Review of single-residue mutations in a helical minibinder against a bacterial RNase-regulator domain

The target is the Regulator of ribonuclease activity B domain-containing protein from Bacteria, and the sequence shown may be one domain of it.

Target sequence: MTSTSTFISDQQHKENLELQLSMSPQTLEQLYEYGVSSSQSLKLEYFYYTNEQNKALSLSEPLVSLGYTSEFRQLEDAPGIYLITGWSTPVQATSDKINEWTAYMCSLGFKHDCEFDGWGTNPEQ
Starting binder, 64 residues: QEEEERRRRRKLRRRLIRELRSFYRILEKKIEEADDDGDGAEELARFIAQFLFILIQLLIQMFQ

The two are predicted to dock like this:
């Protein structure tokens, strides 16, 4: 049953990709202030949203296949919206690698009608 | 166009909330590790100032 509407359109994906690529360098600069070196590789905590449990399950499969952890839950204050989150394998903390990863995560989510909503990390991992 | 703007503001709000949680966790560690000499207090003040700058930039983006 294909009961729910599209969560992220092609235009919304394009807008999100542009926004996420503008924000990832800002997050990386803050990590440098916390003592992260550009020679380090860090596991990144990712976040996605979608409007159907089956879409979250569908996205989790390739994420787990990449070696990432993946879990999801329904939001308490937005019924019918699911958050997908977990940790990547290590990514080098450079602007090029982070932006490449950001773009990859946006595209992967879009294939499964899930919207990538950013990342963070623990600088003391 | 109005829907796009609301969507952008929701994303920035979620980022702000995540930054506040990260800041709070790190602040707790820095307070626990700080001693009473001036070096610890200066480092803490600098960390707080850096976070406030980021917070202000995010708030400006939300209200443009």

Every structure here is a computed model, and whether each change raises, lowers or preserves binding was also judged by computation, not measured at the bench.

Trial 1 mutates Ile56→Ala in the binder's second helix, and computed binding stays about level. The parent, meaning the best design so far, is here the starting design. It has no reliably predicted placement on the target, and neither does the variant. The mutation trims a bulky hydrophobic side chain to a small one, but with no trustworthy interface to inspect, contacts cannot say why this makes so little difference. Ile56 stays in the parent.

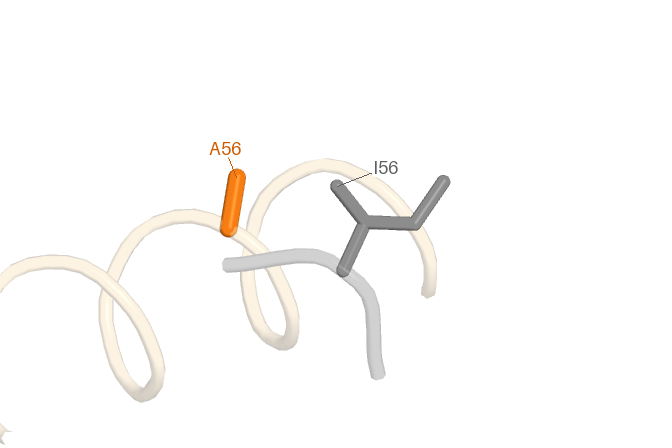
Ile56→Ala on the binder, old side chain gray and new one orange, with no target residue (blue) close enough to be drawn. The close-ups each come from a single predicted structure, whose polar contacts are dashed; the discussion ignores those that don't recur across predictions.

Trial 2 mutates Arg15→His in the binder's first helix, and the result is a better predicted binder. No contacts can be assigned to Arg15 in the parent, so there is no true before and after. In the variant, His15 rests against the target's Met23, a helix residue. One plausible reading is that a smaller, aromatic side chain suits the neighborhood of a hydrophobic methionine better than a long charged one. His15 is carried forward into the new parent.

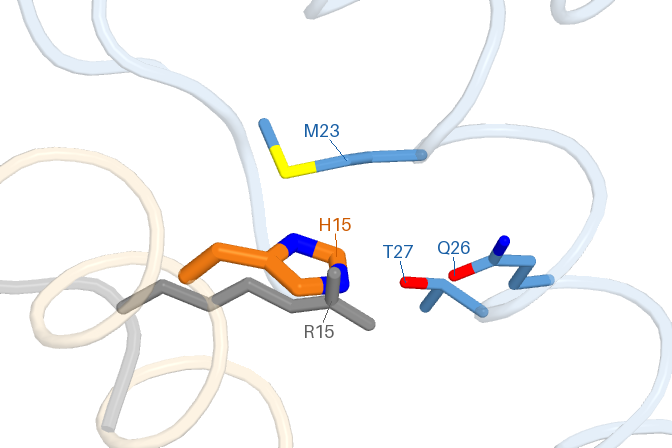
Arg15→His on the binder, with the target's Met23, Gln26 and Thr27.

Trial 3 mutates Phe47→Trp in the binder's second helix, which is predicted to be harmless, with no real gain or loss. The parent's Phe47 packs against the target's Tyr34, and its backbone also hydrogen-bonds to that tyrosine. Trp47 keeps the packing but not the hydrogen bond. Elsewhere, the binder's Lys29 gains a salt bridge with the target's Glu124, and its Gln50 a hydrogen bond to Glu33. Both side chains are large aromatics able to sit against a tyrosine, which may be why the swap is tolerated. The parent keeps Phe47.

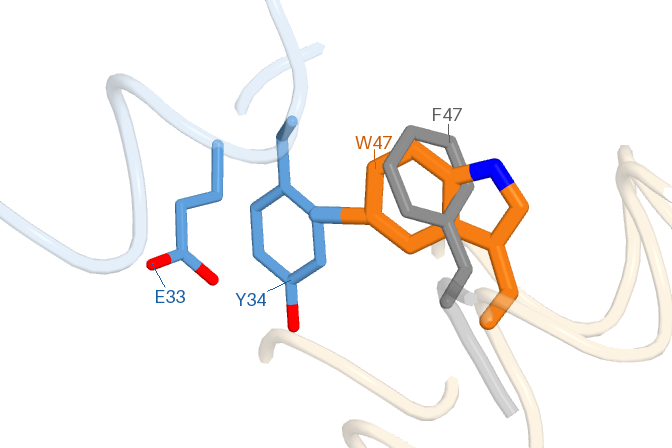
Phe47→Trp on the binder, with the target's Glu33 and Tyr34.

Trial 4 mutates Phe23→Tyr in the binder's first helix, and the variant ranks about even with the parent. Phe23 lies against the target's Gln30, Leu31 and Tyr34. Tyr23 still meets Gln30 and Tyr34 but loses Leu31, while the binder's Lys29 now reaches Glu124 and forms a salt bridge with it. The aromatic ring is retained, which probably accounts for the small effect. Phe23 remains.

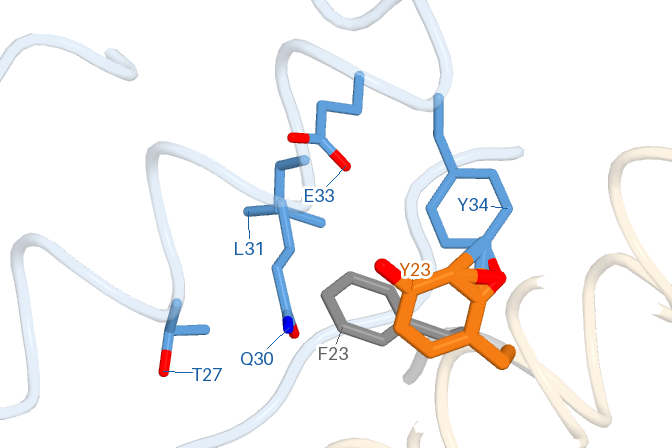
Phe23→Tyr on the binder, with the target's Thr27, Gln30, Leu31, Glu33 and Tyr34.

Trial 5 mutates Arg14→Met in the binder's first helix, and computed binding goes down by a large margin. In the parent, Arg14 packs against the target's Tyr49 and Asp117, two strand residues, and forms a salt bridge with Asp117. The variant has no dependable predicted placement, so its own contacts cannot be read. Methionine has no charge with which to answer an aspartate, and that loss is the likeliest cause. The parent is unchanged.

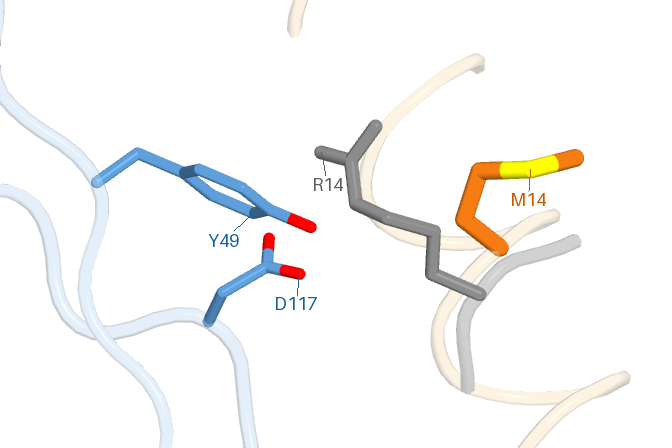
Arg14→Met on the binder, the variant laid onto the earlier design's pose, with the target's Tyr49 and Asp117.

Trial 6 returns to the same position with Arg14→Lys, and this too is expected to hurt badly. The parent's Arg14 makes the same contacts with the target's Tyr49 and Asp117 as before, and once again the variant's placement cannot be trusted. Lysine keeps the positive charge, so charge alone seems not to be enough here; arginine's larger, flatter head group may matter as well. Arg14 stays.

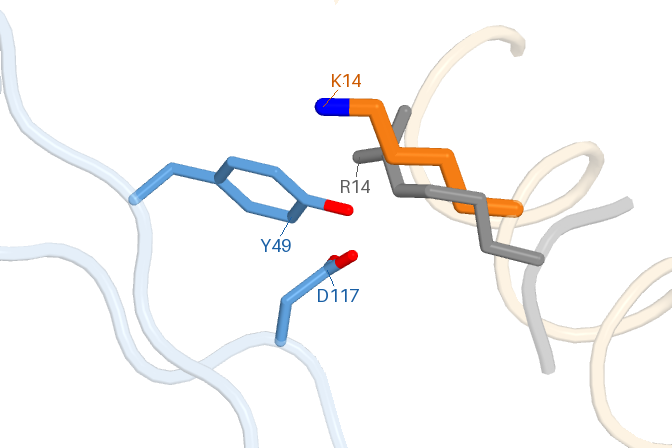
Arg14→Lys on the binder, with the target's Tyr49 and Asp117.

Trial 7 mutates Ile26→Phe in the binder's first helix, and the variant is a better predicted binder. Ile26 packs against the target's Tyr34 and Pro123; Phe26 is seen against Tyr34 only. Around it, the binder's His15 gains a hydrogen bond to the target's Gln26 and Lys29 gains a salt bridge with Glu124, while the binder's Phe23 loses its contact with Gln30. An aromatic ring may be a better partner for Tyr34 than a branched aliphatic chain, though the shifts nearby could contribute. Phe26 joins the parent.

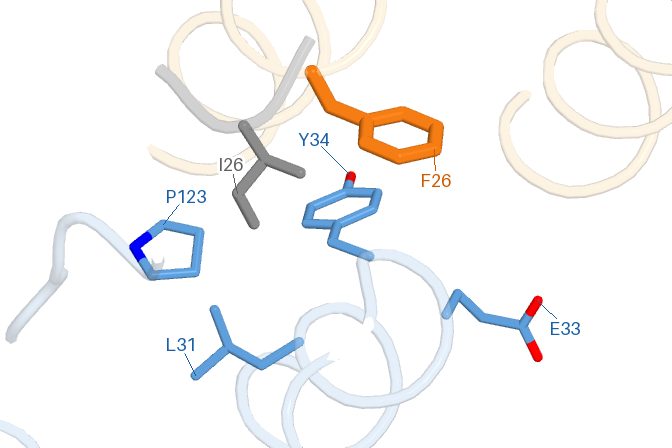
Ile26→Phe on the binder, with the target's Leu31, Glu33, Tyr34 and Pro123.

Trial 8 mutates His15→Gln in the binder's first helix, and this is predicted to be harmful. His15 packs against the target's Met23 and hydrogen-bonds to Gln26. Gln15 keeps Met23 but trades that hydrogen bond for others, to Thr27 and to the backbone of Trp119. The binder's Ser22 also gains a hydrogen bond to the backbone of Thr121. Against this, the salt bridge between Lys29 and the target's Glu124 disappears, and the binder's Glu32 comes near that same glutamate, placing like charges together. This less favorable charge pattern may outweigh the added hydrogen bonds. His15 is retained.

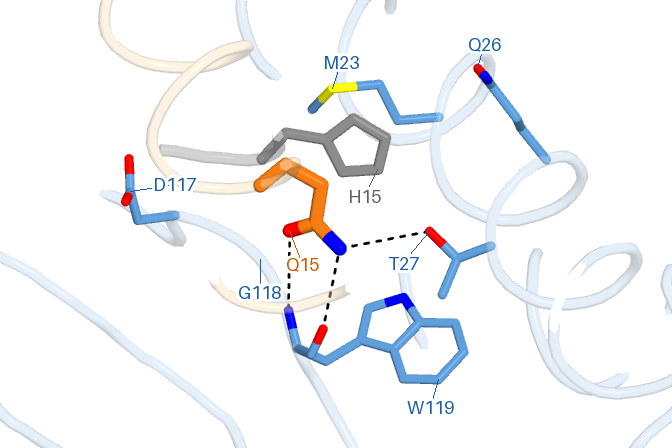
His15→Gln on the binder, with the target's Met23, Gln26, Thr27, Asp117, Gly118 and Trp119.

Trial 9 mutates Ile54→Phe in the binder's second helix, and computed binding goes up strongly. Ile54 makes only marginal contact with the target's Gln30, whereas Phe54 packs against both Gln26 and Gln30. The binder's Gln50 now hydrogen-bonds to Gln30 and packs against Glu33, although Lys29 loses its salt bridge with Glu124. The larger side chain probably helps by covering target surface that isoleucine scarcely reached. Phe54 is carried forward.

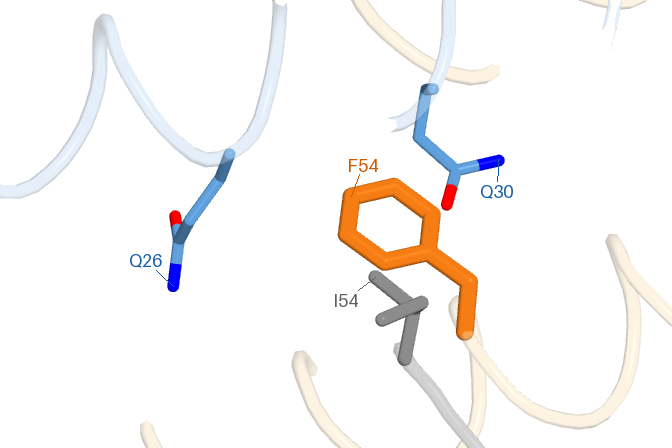
Ile54→Phe on the binder, with the target's Gln26 and Gln30.

Trial 10 mutates Arg18→Met in the binder's first helix, giving a far poorer predicted binder. The parent's Arg18 packs against the target's Phe47 and Asp117, forms a salt bridge with Asp117, and hydrogen-bonds to that residue's backbone. Met18 keeps Phe47 and adds Trp119 and Gly120, but the whole binder shifts. Its Arg14 moves from packing on Tyr49 to hydrogen-bonding with it and packing on Phe47, Arg10 takes up packing on Tyr49, and Glu4 and Lys11 lose their packing on Glu15 and Leu19. Losing the charged partner for Asp117 is the simplest explanation. The parent keeps Arg18.

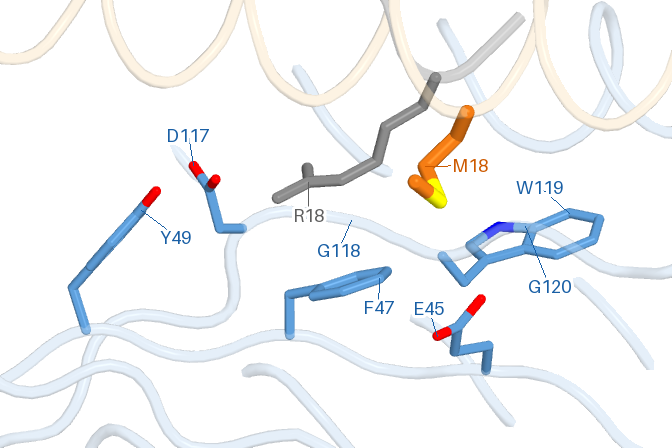
Arg18→Met on the binder, with the target's Glu45, Phe47, Tyr49, Asp117, Gly118, Trp119 and Gly120.

Trial 11 mutates Arg21→Lys in the binder's first helix, and predicted binding hardly moves. Arg21 forms a salt bridge with the target's Glu45, a strand residue; Lys21 has no lasting contact with the target. The parent's Arg25 also pairs with Glu45, which may make the contact from position 21 dispensable. Arg21 stays.

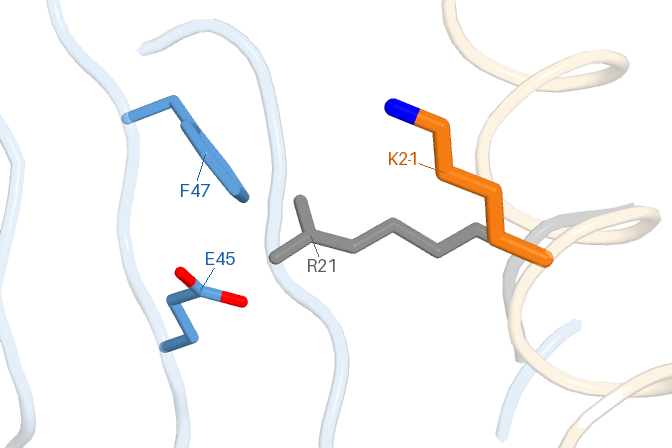
Arg21→Lys on the binder, with the target's Glu45 and Phe47.

Trial 12 mutates Gln50→Glu in the binder's second helix, and the variant is predicted to bind about as well as the parent. Gln50 hydrogen-bonds to the target's Gln30 and packs against Glu33. Glu50 loses both contacts and sits near Glu33 with the same negative charge. That looks unfavorable on paper, so the contacts do not explain why the outcome is neutral. Gln50 is kept.

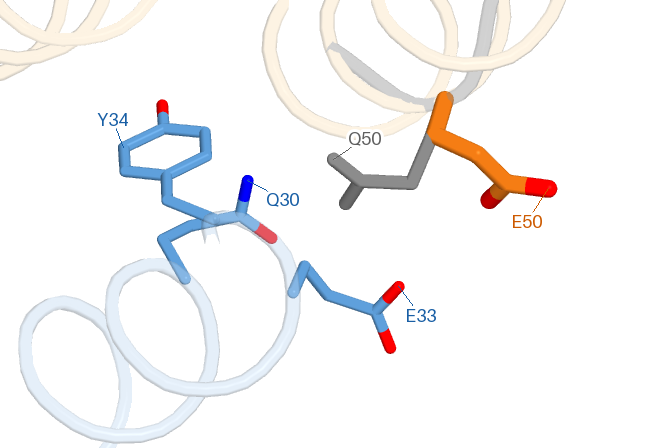
Gln50→Glu on the binder, with the target's Gln30, Glu33 and Tyr34.

Trial 13 mutates Glu19→Gln in the binder's first helix, which is expected neither to help nor to hurt. Both side chains hydrogen-bond to the target's Thr27 and pack against it. Thr27 is uncharged, so the negative charge at position 19 probably adds little. The parent remains as it was.

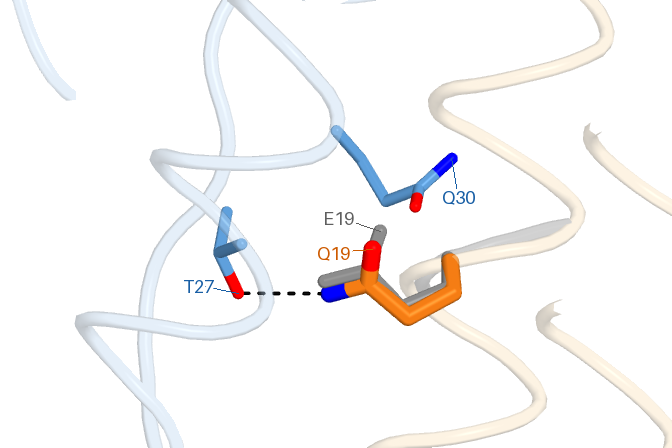
Glu19→Gln on the binder, with the target's Thr27 and Gln30.

Trial 14 mutates Phe26→Trp in the binder's first helix, and computed binding goes down. By now the parent's Phe26 touches a broad patch of the target: Leu31, Tyr34, Val36, Thr121, Asn122 and Pro123. Trp26 is left with Tyr34 alone. The binder's Arg18 loses its packing on Asp117, and Arg25 loses its salt bridge with Glu45 and its packing on Pro123. Gains by Leu12 at Leu19 and by Lys29 at Glu124 do not make up for this. Tryptophan may simply be too bulky for the patch that phenylalanine fills. Phe26 stays.

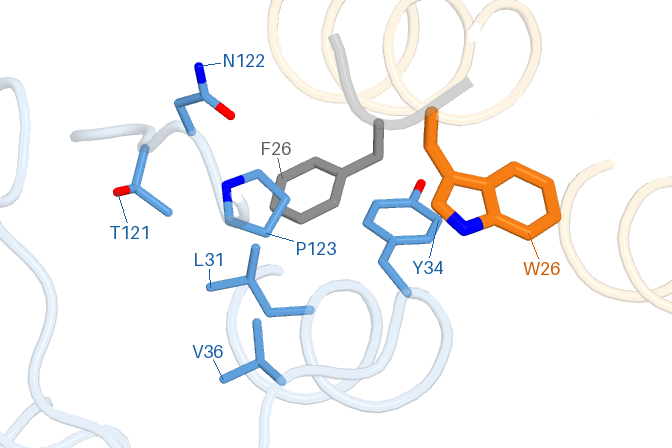
Phe26→Trp on the binder, with the target's Leu31, Tyr34, Val36, Thr121, Asn122 and Pro123.

Trial 15 mutates Glu4→Ile near the start of the binder's first helix, and it comes out level with the parent. Glu4 packs against the target's Glu15 despite their matching negative charges. Ile4 removes that clash of charge and still packs there. Any relief is evidently too small to register in the prediction. Glu4 remains.

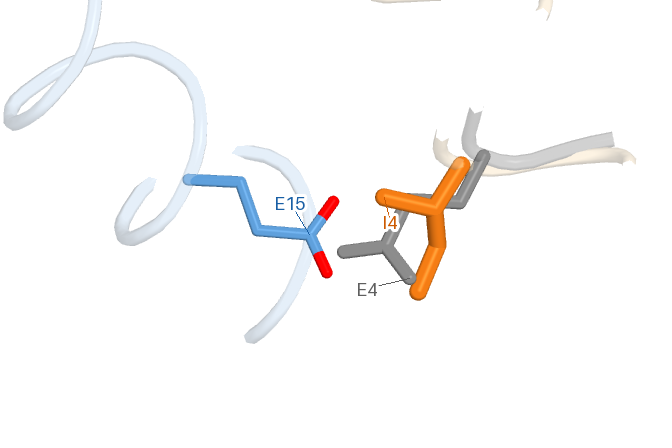
Glu4→Ile on the binder, with the target's Glu15.

Trial 16 mutates Phe51→His in the binder's second helix, and the variant is a much poorer predicted binder. Phe51 only grazes the target's Gln30 and Tyr34, while His51 hydrogen-bonds to Gln30 and packs against Glu33 and Tyr34. Yet Gln50 loses its contacts with Gln30 and Glu33, and Glu4 its packing on Glu15. More direct contact with a worse result means that the contacts at position 51 do not explain the drop. Replacing a hydrophobic side chain with a more polar one may disturb the binder's own packing. The parent keeps Phe51.

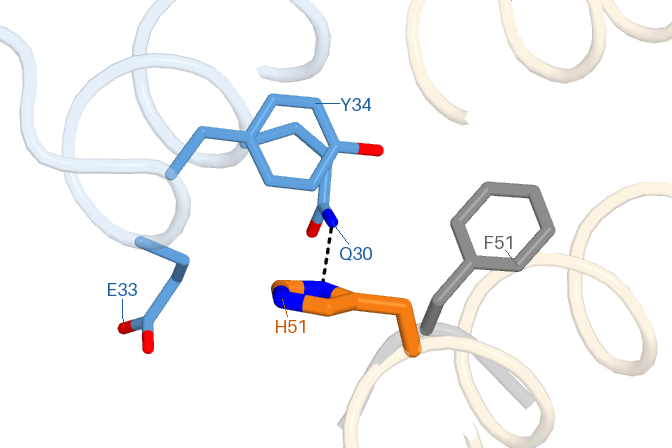
Phe51→His on the binder, with the target's Gln30, Glu33 and Tyr34.

The overall best is therefore the design from trial 9, which carries Arg15→His + Ile26→Phe + Ile54→Phe. It is a far better predicted binder than the starting design, and its modelled interface is confident.

Final binder: QEEEERRRRRKLRRHLIRELRSFYRFLEKKIEEADDDGDGAEELARFIAQFLFFLIQLLIQMFQ

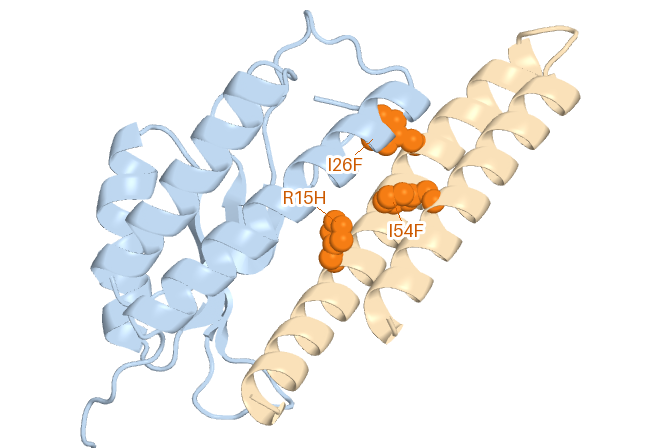
The whole final complex, target pale blue and binder pale orange, with the side chains that differ from the start as orange spheres.

For this target, the predictions favor a binder whose first helix carries most of the interface. Positions 14 and 18 should stay arginine, facing the target's Asp117 beside Tyr49 and Phe47. Methionine is strongly disfavored at both, and lysine fails at 14; lysine at 18 is untried. Position 26 wants an aromatic of the right size, since phenylalanine outranks both isoleucine and tryptophan against the patch around Tyr34 and Pro123. Histidine is the best of the residues tried at 15, near Met23 and Gln26, although the comparison with arginine lacks a readable starting pose. In the second helix, phenylalanine at 54 is strongly favored over isoleucine, covering Gln26 and Gln30, and phenylalanine at 51 should be left alone even though it hardly meets the target.

Other positions look more forgiving. Aromatics are interchangeable in the trials at 23 and 47, glutamine does as well as glutamate at 19, and lysine can replace arginine at 21 while Arg25 still pairs with Glu45. Neither isoleucine at 4 nor glutamate at 50 changes the outcome. In the final model, the binder's Arg7 and Lys11 also form salt bridges with acidic target residues, Arg7 with Glu15 and Glu115 and Lys11 with Glu115, but neither was mutated, so their importance is unknown.

What to avoid, then, is removing the arginines that face Asp117, overfilling position 26, and judging a mutation by its contact list alone: at positions 15 and 51, new hydrogen bonds accompany poorer predicted binding.